# A Minibinder Against a Vibrio DUF1330 Protein

A histidine, able both to stack against hydrophobic side chains and to form hydrogen bonds, stood out among the phenylalanines and valines of this largely helical site. The target was a DUF1330 domain-containing protein from Vibrio, possibly a single domain of it, and the binder was a three-helix design of 92 residues.

Target sequence: MYLFCRQSVQDYQVWQDFFRVSTVVYEEAGLILKNVWKGESNNVFIIFKVENVKVAKAFIKSPATEKHREKAGVLTNEMHFMEEI

Starting binder: NIADEAANLRSSIREIENDGGNDEDAIDYVVKRLEKLQDLAFDKYEDFLEEKKKSGGGGDSEEVEKIREEIIEEVAQKAMEKFEKEAEEEEQ

This is the structural model for those sequences.
């Protein structure tokens, strides 16, 4: 299972620094970083492999994690849990 | 050691998934701890930025990596504290 995220961010450099310090926490939550792309108009695109579905879903959807995204400058966040076909 | 302790934390998370994730209290505990670790990560990065403002610099990839390594050590310590508490409760 994979998680796809598209986020619009206020400042790419600020977002990137917060994201890098968070990758350890994401990994412990079962979100293994596979790819990050810088898109147009301050969009970022992220793919994680999901290893612990229940923990990862509860963590990424929690109100505290939403506040962390806001602090990193994430303005919009779109998430899709996906399976390979 | 720290690596063994981190592996024990990951093992506990895998056991939740293997049991079908029916232990809501265990999931909530793990999520609360993950939220705390992310708070710590953000606080350490913000403290770094405050020191850099005094030195006139921005974020440095080596310094951000050092912060990440400190978080790894904190994760290992948090796992140890949880397992010690659970062992004490089981002995009672």
């Amino acid at each position: 299972m994979y998680l796809f995220c598209r986020q619009s961010v206020q400042d790419y450099q600020v977002w990137q620094d917060f994201f890098r310090v968070s990758t350890v926490v994401y990994e412990e939550a079962g979100l293994i970083l596979k790819n990050v792309w810088k898109g147009e108009s301050n969009n970022v695109f992220i793919i994680f492999k999901v290893e612990n579905v229940k923990v990862a879903k509860a963590f990424i959807k929690s109100p505290a994690t939403e506040k962390h995204r806001e602090k990193a400058g994430v303005l919009t966040n779109e998430m899709h849990f996906m399976e390979e076909i | 050691n720290i690596a063994d302790e981190a592996a024990n934390l990951r093992s506990s998370i895998r056991e939740i998934e293997n049991d079908g994730g029916n232990d809501e209290d265990a999931i909530d505990y793990v999520v609360k701890r993950l939220e705390k670790l992310q708070d710590l990560a953000f606080d350490k990065y913000e403290d770094f930025l405050e020191e850099k403002k005094k030195s006139g610099g921005g974020g440095d990839s080596e310094e951000v990596e050092k912060i990440r390594e400190e978080i790894i050590e904190e994760v290992a310590q948090k796992a140890m504290e949880k397992f010690e508490k659970e062992a004490e409760e089981e002995e009672q």

Every structure and verdict here came from computation, and no affinity was measured. Each round changed only the binder, starting from the best design so far, called the reference.

## Round 1: Ala41 and Val75

Valine went in place of Ala41, which rested on the target's Val21, and alanine in place of Val75, which lay against its Glu28. Following these changes, the binder was predicted to bind more strongly, and it became the reference. Val41 reached the target's Val25 as well as Val21, while Ala75 only grazed its Val24. Better filling of this hydrophobic patch was a plausible cause, though neither change was tested alone.

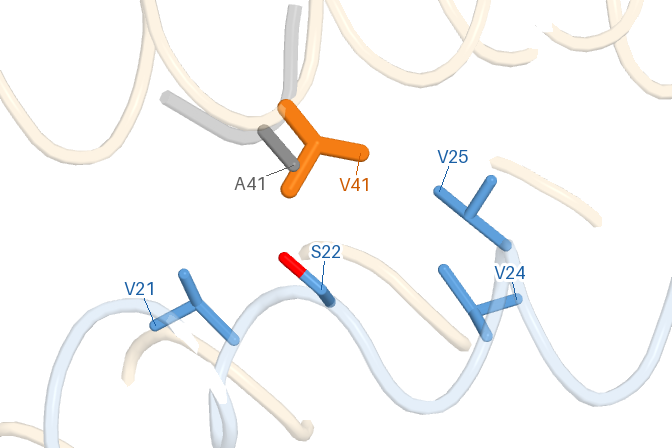
Valine in place of Ala41 near the target's Val21 and Val25, with the old side chain gray, the new one orange and target residues blue. Dashes in these pictures mark polar contacts in a single prediction; a bond that most other predictions lack is treated as absent in the text.

## Round 2: Leu9, Val64 and Ile72

Isoleucine went in place of both Leu9 and Val64, and lysine in place of Ile72. Val64 had packed against the target's Asp17 and Arg20, while Leu9 brushed its Glu28 and Ile72 its Val24. After these changes, the binder was expected to bind tighter, and all three were kept. Ile64 retained the same partners, Ile9 and Lys72 made firmer contact with theirs, and the binder's Arg10 formed a salt bridge with the target's Glu28. The gain may have been shared among them.

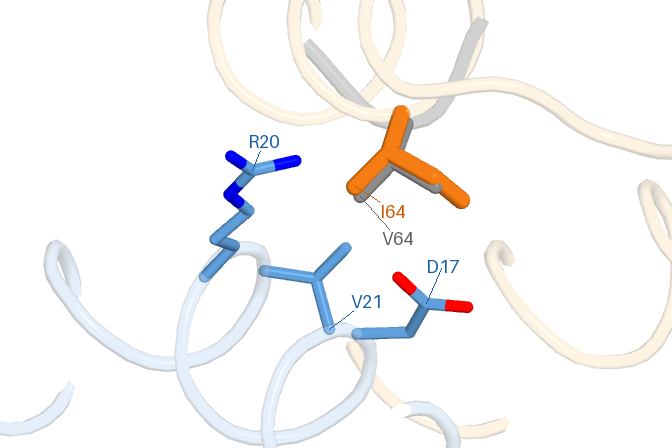
Isoleucine in place of Val64, beside the target's Asp17, Arg20 and Val21.

## Round 3: Ile27, Leu34 and Ile71

Leucine went in place of Ile27, phenylalanine in place of Leu34, and tryptophan in place of Ile71. On the target, Ile27 had touched Lys54 and Val55; Leu34, Glu28, Ala29 and Phe59; and Ile71, Val24. With these changes, the modelled grip was far worse, and the reference stood. No reliable complex emerged. The larger rings may have crowded closely fitted surfaces.

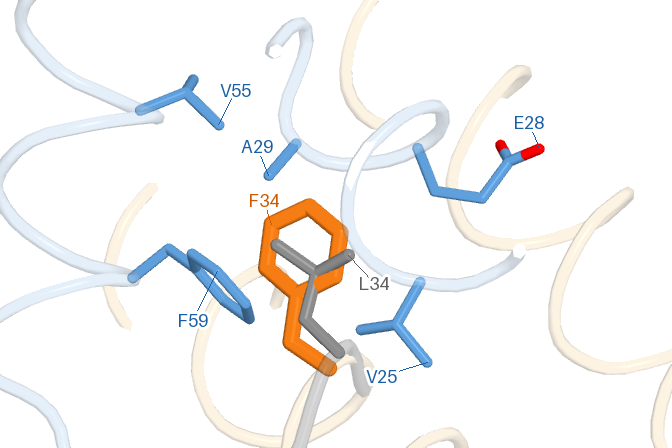
Phenylalanine in place of Leu34, among the target's Val25, Glu28, Ala29 and Phe59.

## Round 4: Ile16, Phe42 and Tyr45

Aspartate went in place of Ile16, proline in place of Phe42, and phenylalanine in place of Tyr45. Ile16 had skimmed the target's Val55, Phe42 had packed against its Phe18, His68 and Lys71, and Tyr45 had covered its Phe18 and Val21 while hydrogen-bonding to Asp17. Applied together, the changes were predicted to be severely detrimental and were dropped. The binder's placement became uncertain. Proline was the leading suspect, since it removed a large side chain and interrupts helical hydrogen bonding.

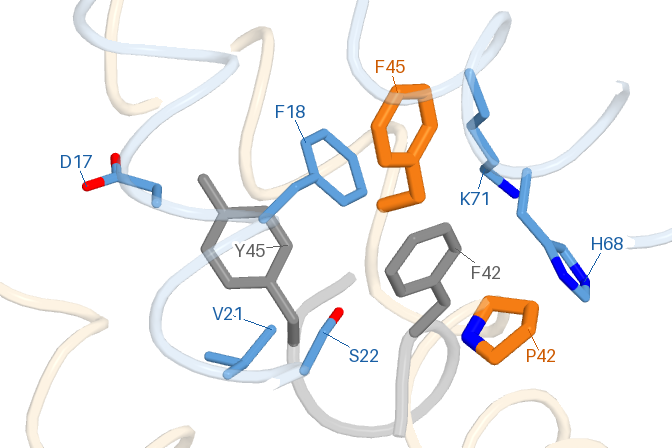
Proline in place of Phe42 and phenylalanine in place of Tyr45, laid onto the earlier pose near the target's Asp17, Phe18 and His68.

## Round 5: Asn8 and Asp23

Serine went in place of Asn8 and glutamate in place of Asp23, neither of which had steadily touched the target. Following these changes, predicted binding was weaker, and both were discarded. Glu23 formed a salt bridge with the target's Lys54, but the binder's Gly21 and Asn22 lost their hydrogen bonds to that lysine. The new ion pair apparently displaced a better arrangement.

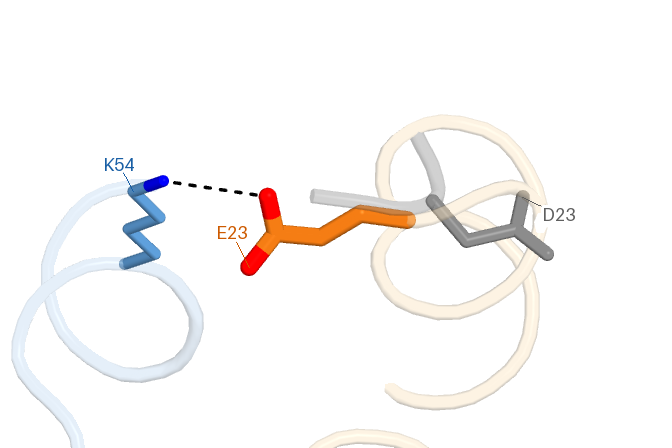
Glutamate in place of Asp23, beside the target's Lys54.

## Round 6: Leu34 and Gln38

Histidine went in place of Leu34, and threonine in place of Gln38. Leu34 had lain against the target's Glu28, Ala29 and Phe59, while Gln38 touched its Val25 and His68 and hydrogen-bonded to Ser22. After these changes, the binder was predicted to bind more loosely, leaving the reference unchanged. His34 gained a hydrogen bond to the backbone of the target's Val25, but Thr38 lost the bond to Ser22. A polar ring in a hydrophobic seat and a shorter reach could both have contributed.

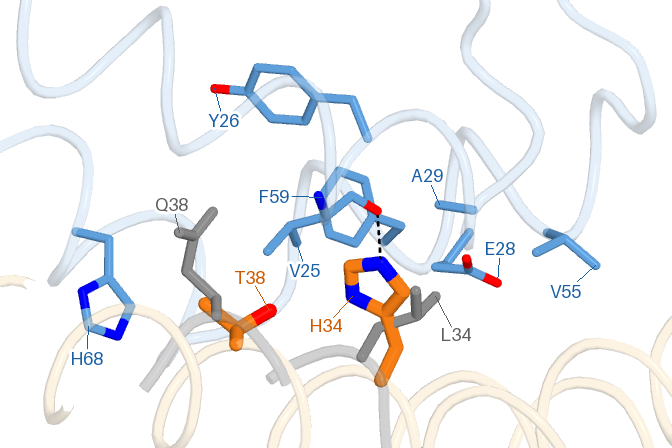
Histidine in place of Leu34 and threonine in place of Gln38, near the target's Val25, Phe59 and His68.

## Round 7: Glu35, Ser61 and Arg68

Serine went in place of Glu35, threonine in place of Ser61, and lysine in place of Arg68. Glu35 had hydrogen-bonded to the target's Ser62 and touched its Ala64; Ser61 had bonded to its Arg20; and Arg68 had leaned on its Arg20 and Val21. With these changes, the computed grip was worse, and none was retained. All three replacements made only glancing contact, for which a new salt bridge between the binder's Lys72 and the target's Glu27 seemingly did not compensate.

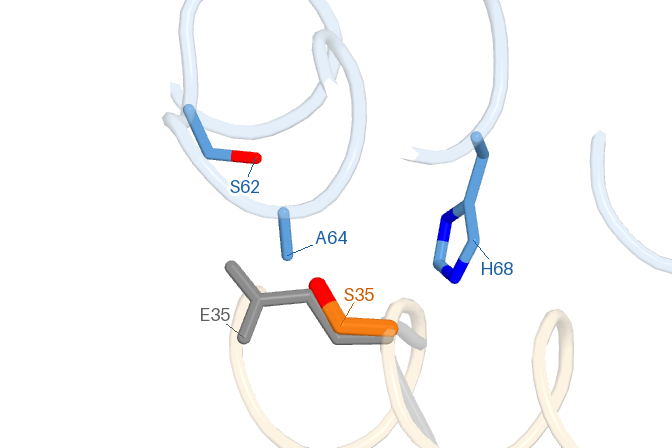
Serine in place of Glu35, near the target's Ser62, Ala64 and His68.

## Round 8: Val30 and Tyr45

Threonine went in place of Val30, which grazed the target's Val55, and isoleucine in place of Tyr45, which touched its Asp17, Phe18 and Val21. Applied to this binder, the pair was predicted to be beneficial and entered the reference. Thr30 settled against the target's Val55, and Ile45 kept Phe18 and Val21 while giving up the hydrogen bond to Asp17. The binder's Gln38 switched its hydrogen bond from the target's Ser22 to His68. Compact hydrophobic packing may have mattered more than the tyrosine hydroxyl.

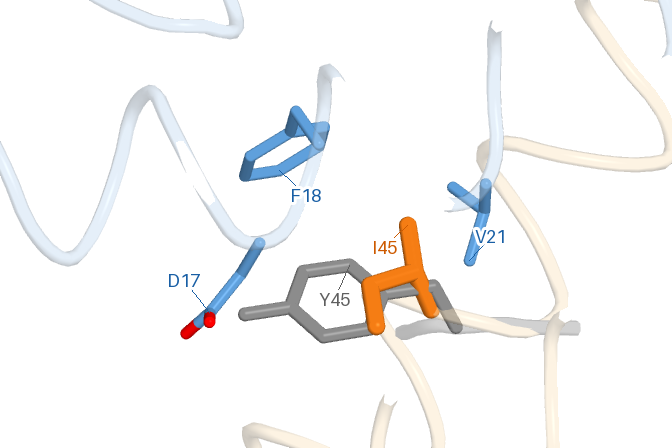
Isoleucine in place of Tyr45, beside the target's Asp17, Phe18 and Val21.

## Round 9: Glu24 and Lys66

Aspartate went in place of Glu24 and glutamate in place of Lys66, both without lasting target contact. Following these changes, the binder was expected to bind about as strongly as before, and the reference stayed. Neither new residue engaged the target, which probably explained why even a charge reversal mattered little.

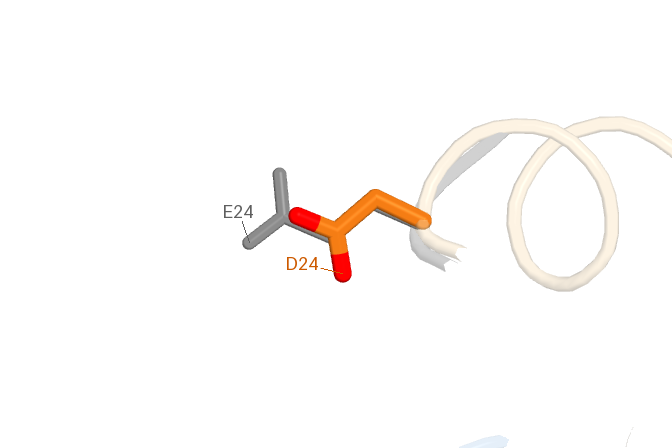
Aspartate in place of Glu24, with no target residue close enough to draw.

## Round 10: Ile13, Val31 and Ile64

Glutamine went in place of Ile13, tyrosine in place of Val31, and lysine in place of Ile64. On the target, Ile13 had touched Asn52; Val31, Ala58 and Phe59; and Ile64, Asp17 and Arg20. After these changes, the binder was predicted to bind far more loosely and was set aside. No dependable pose was found. Tyrosine may have been too large for valine's space, and lysine may have been repelled by the target's Arg20.

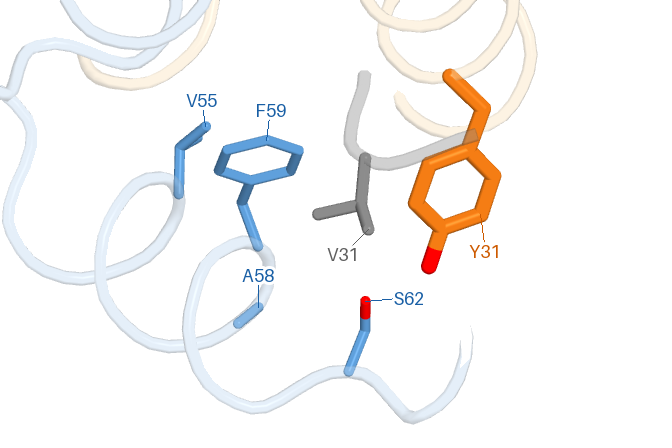
Tyrosine in place of Val31, laid onto the earlier pose near the target's Ala58 and Phe59.

## Round 11: Phe42 and Ile45

Leucine went in place of Phe42, which met the target's Phe18, His68 and Lys71, and phenylalanine in place of Ile45, which met its Phe18 and Val21. With these changes, the predicted grip was much worse, and both were rejected. Leu42 kept the same partners, but Phe45 left the target's Val21 for Val14 and Asp17. The binder's Val31 and Glu35 also lost the target's Phe59, suggesting that moving the aromatic ring along the helix had shifted its seating.

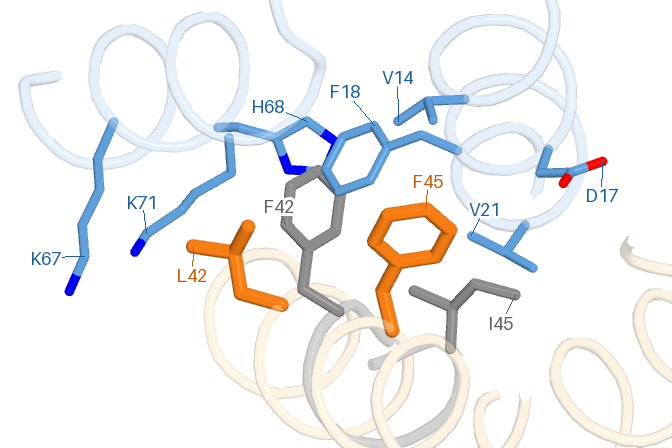
Leucine in place of Phe42 and phenylalanine in place of Ile45, near the target's Val14, Phe18, Val21 and His68.

## Round 12: Leu37 and Glu46

Valine went in place of Leu37, which packed against the target's Val25 and Glu28, and proline in place of Glu46, which touched its Phe18. Applied to this binder, the changes were predicted to be strongly detrimental and went no further. Val37 scarcely reached the target's Val25, and Pro46 made no steady contact. Lost packing and a disturbed helix were both credible causes.

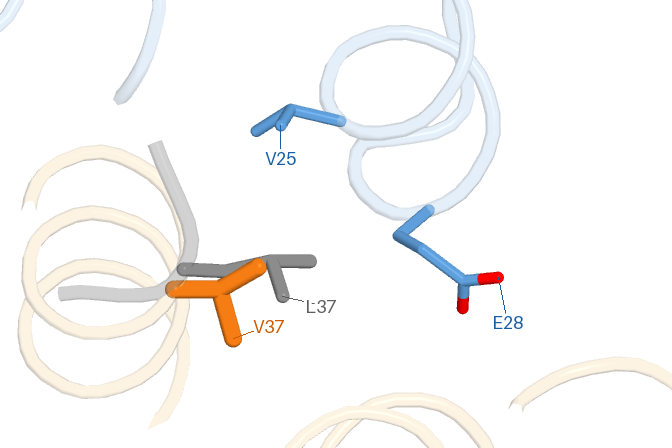
Valine in place of Leu37, near the target's Val25 and Glu28.

## Round 13: Ile9 and Ile67

Glutamate went in place of Ile9, which rested on the target's Glu28, and lysine in place of Ile67, which brushed its Val21. Following these changes, modelled binding was far weaker, and the reference held. Neither new residue kept contact, and the binder lost its salt bridge to the target's Glu28 and its loop's hydrogen bonds to Lys54. Repulsion between the glutamates may have moved the first helix.

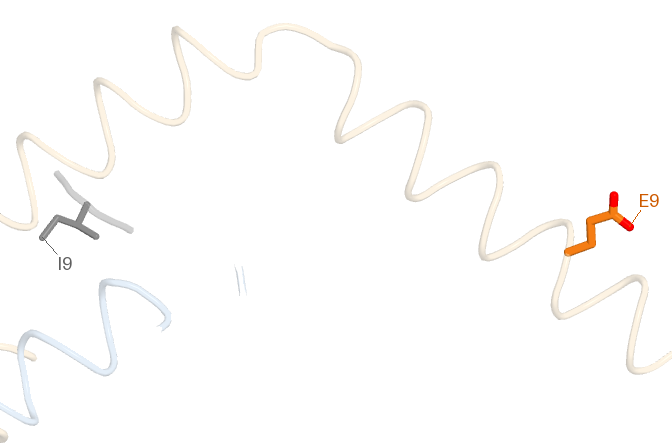
Glutamate in place of Ile9, with the old binder laid onto the new pose and no target residue near enough to draw.

## Round 14: Val31 and Leu37

Leucine went in place of Val31, beside the target's Ala58 and Phe59, and phenylalanine in place of Leu37, beside its Val25 and Glu28. After these changes, the binder was expected to bind more loosely, and neither was adopted. Both positions kept their partners, and Phe37 added the target's Val24, but the binder's Glu35 lost the target's Phe59 and Ser62. The extra bulk perhaps nudged the helix out of place.

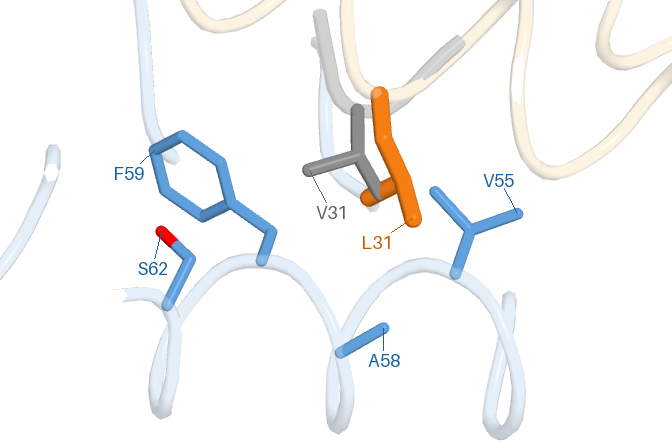
Leucine in place of Val31, near the target's Val55, Ala58 and Phe59.

## Round 15: Ile13 and Leu34

Phenylalanine went in place of Ile13, which touched the target's Asn52, and aspartate in place of Leu34, which sat against its Glu28, Ala29 and Phe59. With these changes, the computed grip was far worse, and the variant was abandoned. It had no trustworthy pose. Aspartate would have put a negative charge in a hydrophobic seat beside the target's Glu28, though Phe13 may have shared the blame.

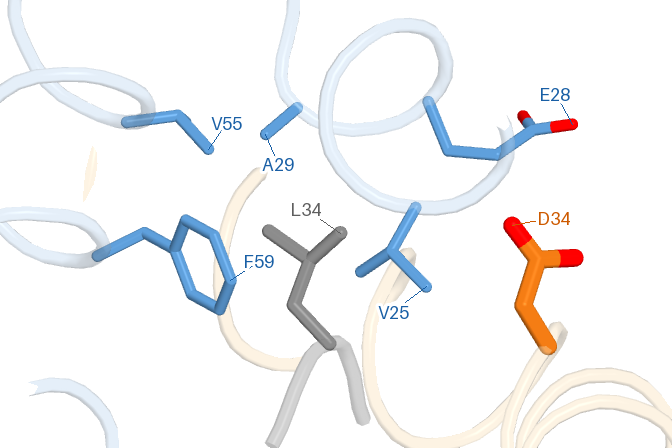
Aspartate in place of Leu34, laid onto the earlier pose near the target's Glu28, Ala29 and Phe59.

## Round 16: Lys53 and Gly59

Arginine went in place of Lys53, which had no steady target contact, and valine in place of Gly59, a loop residue skimming the target's Gln13 and Asp17. Applied to this binder, the pair was predicted to be beneficial and was carried forward. Arg53 remained unengaged, Val59 only grazed the target's Asp17, and the binder's Ser61 lost its hydrogen bond to the target's Arg20. The contacts did not explain the gain.

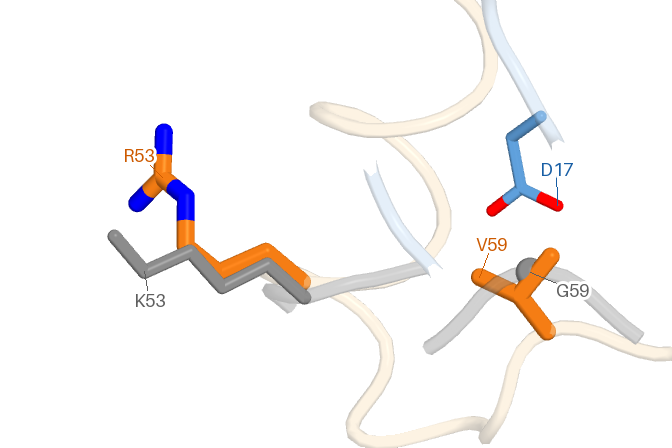
Valine in place of Gly59 and arginine in place of Lys53, shown with the target's Asp17.

## Round 17: Ile27 and Gln38

Valine went in place of Ile27, which packed against the target's Lys54 and Val55, and alanine in place of Gln38, which touched its Val25 and hydrogen-bonded to His68. Following these changes, the binder was predicted to bind more weakly, and the reference remained. Val27 kept its partners, but Ala38 reached only the target's Val25. As in round 6, shortening position 38 cost a hydrogen bond, a likely contributor.

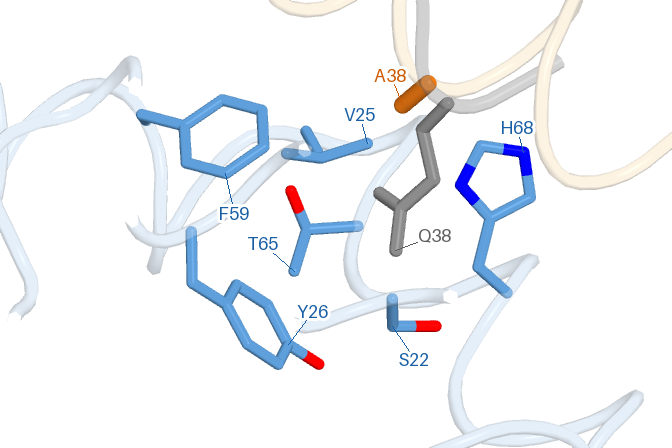
Alanine in place of Gln38, near the target's Ser22, Val25 and His68.

## What the predictions favored

The best design came from round 16 and also carried the changes of rounds 1, 2 and 8. It had a confidently modelled interface and was predicted to bind far better than the starting binder.

Final binder: NIADEAANIRSSIREIENDGGNDEDAIDYTVKRLEKLQDLVFDKIEDFLEEKRKSGGGVDSEEIEKIREEIKEEAAQKAMEKFEKEAEEEEQ

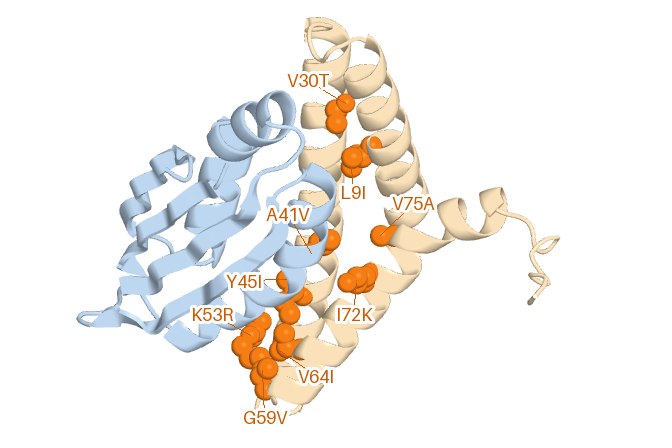
The final complex, with the target pale blue, the binder pale orange and side chains differing from the start as orange spheres.

The binder's second helix carried most of the interface. The predictions favored closely fitted aliphatic residues there: Ile27 against the target's Lys54 and Val55, Val31 and Leu34 against its Phe59, and Leu37, Val41 and Ile45 along its Val25, Val21 and Phe18. An aromatic ring suited position 42, between the target's Phe18 and His68. Long polar side chains suited positions 35 and 38, reaching its Ser62 and His68.

At the edges, the favored design set Ile9 and Arg10 against the target's Glu28, the Gly21 backbone and Asn22 against its Lys54, and Ile64 and Arg68 against its Arg20.

The predictions disfavored proline in the second helix, extra bulk at 31, 34 or 37, shorter residues at 35, 37 or 38, and acids facing the target's Glu28. Because changes always came in groups, these preferences remained inferences, but preserving the overall fit repeatedly appeared to matter more than adding a salt bridge or hydrogen bond.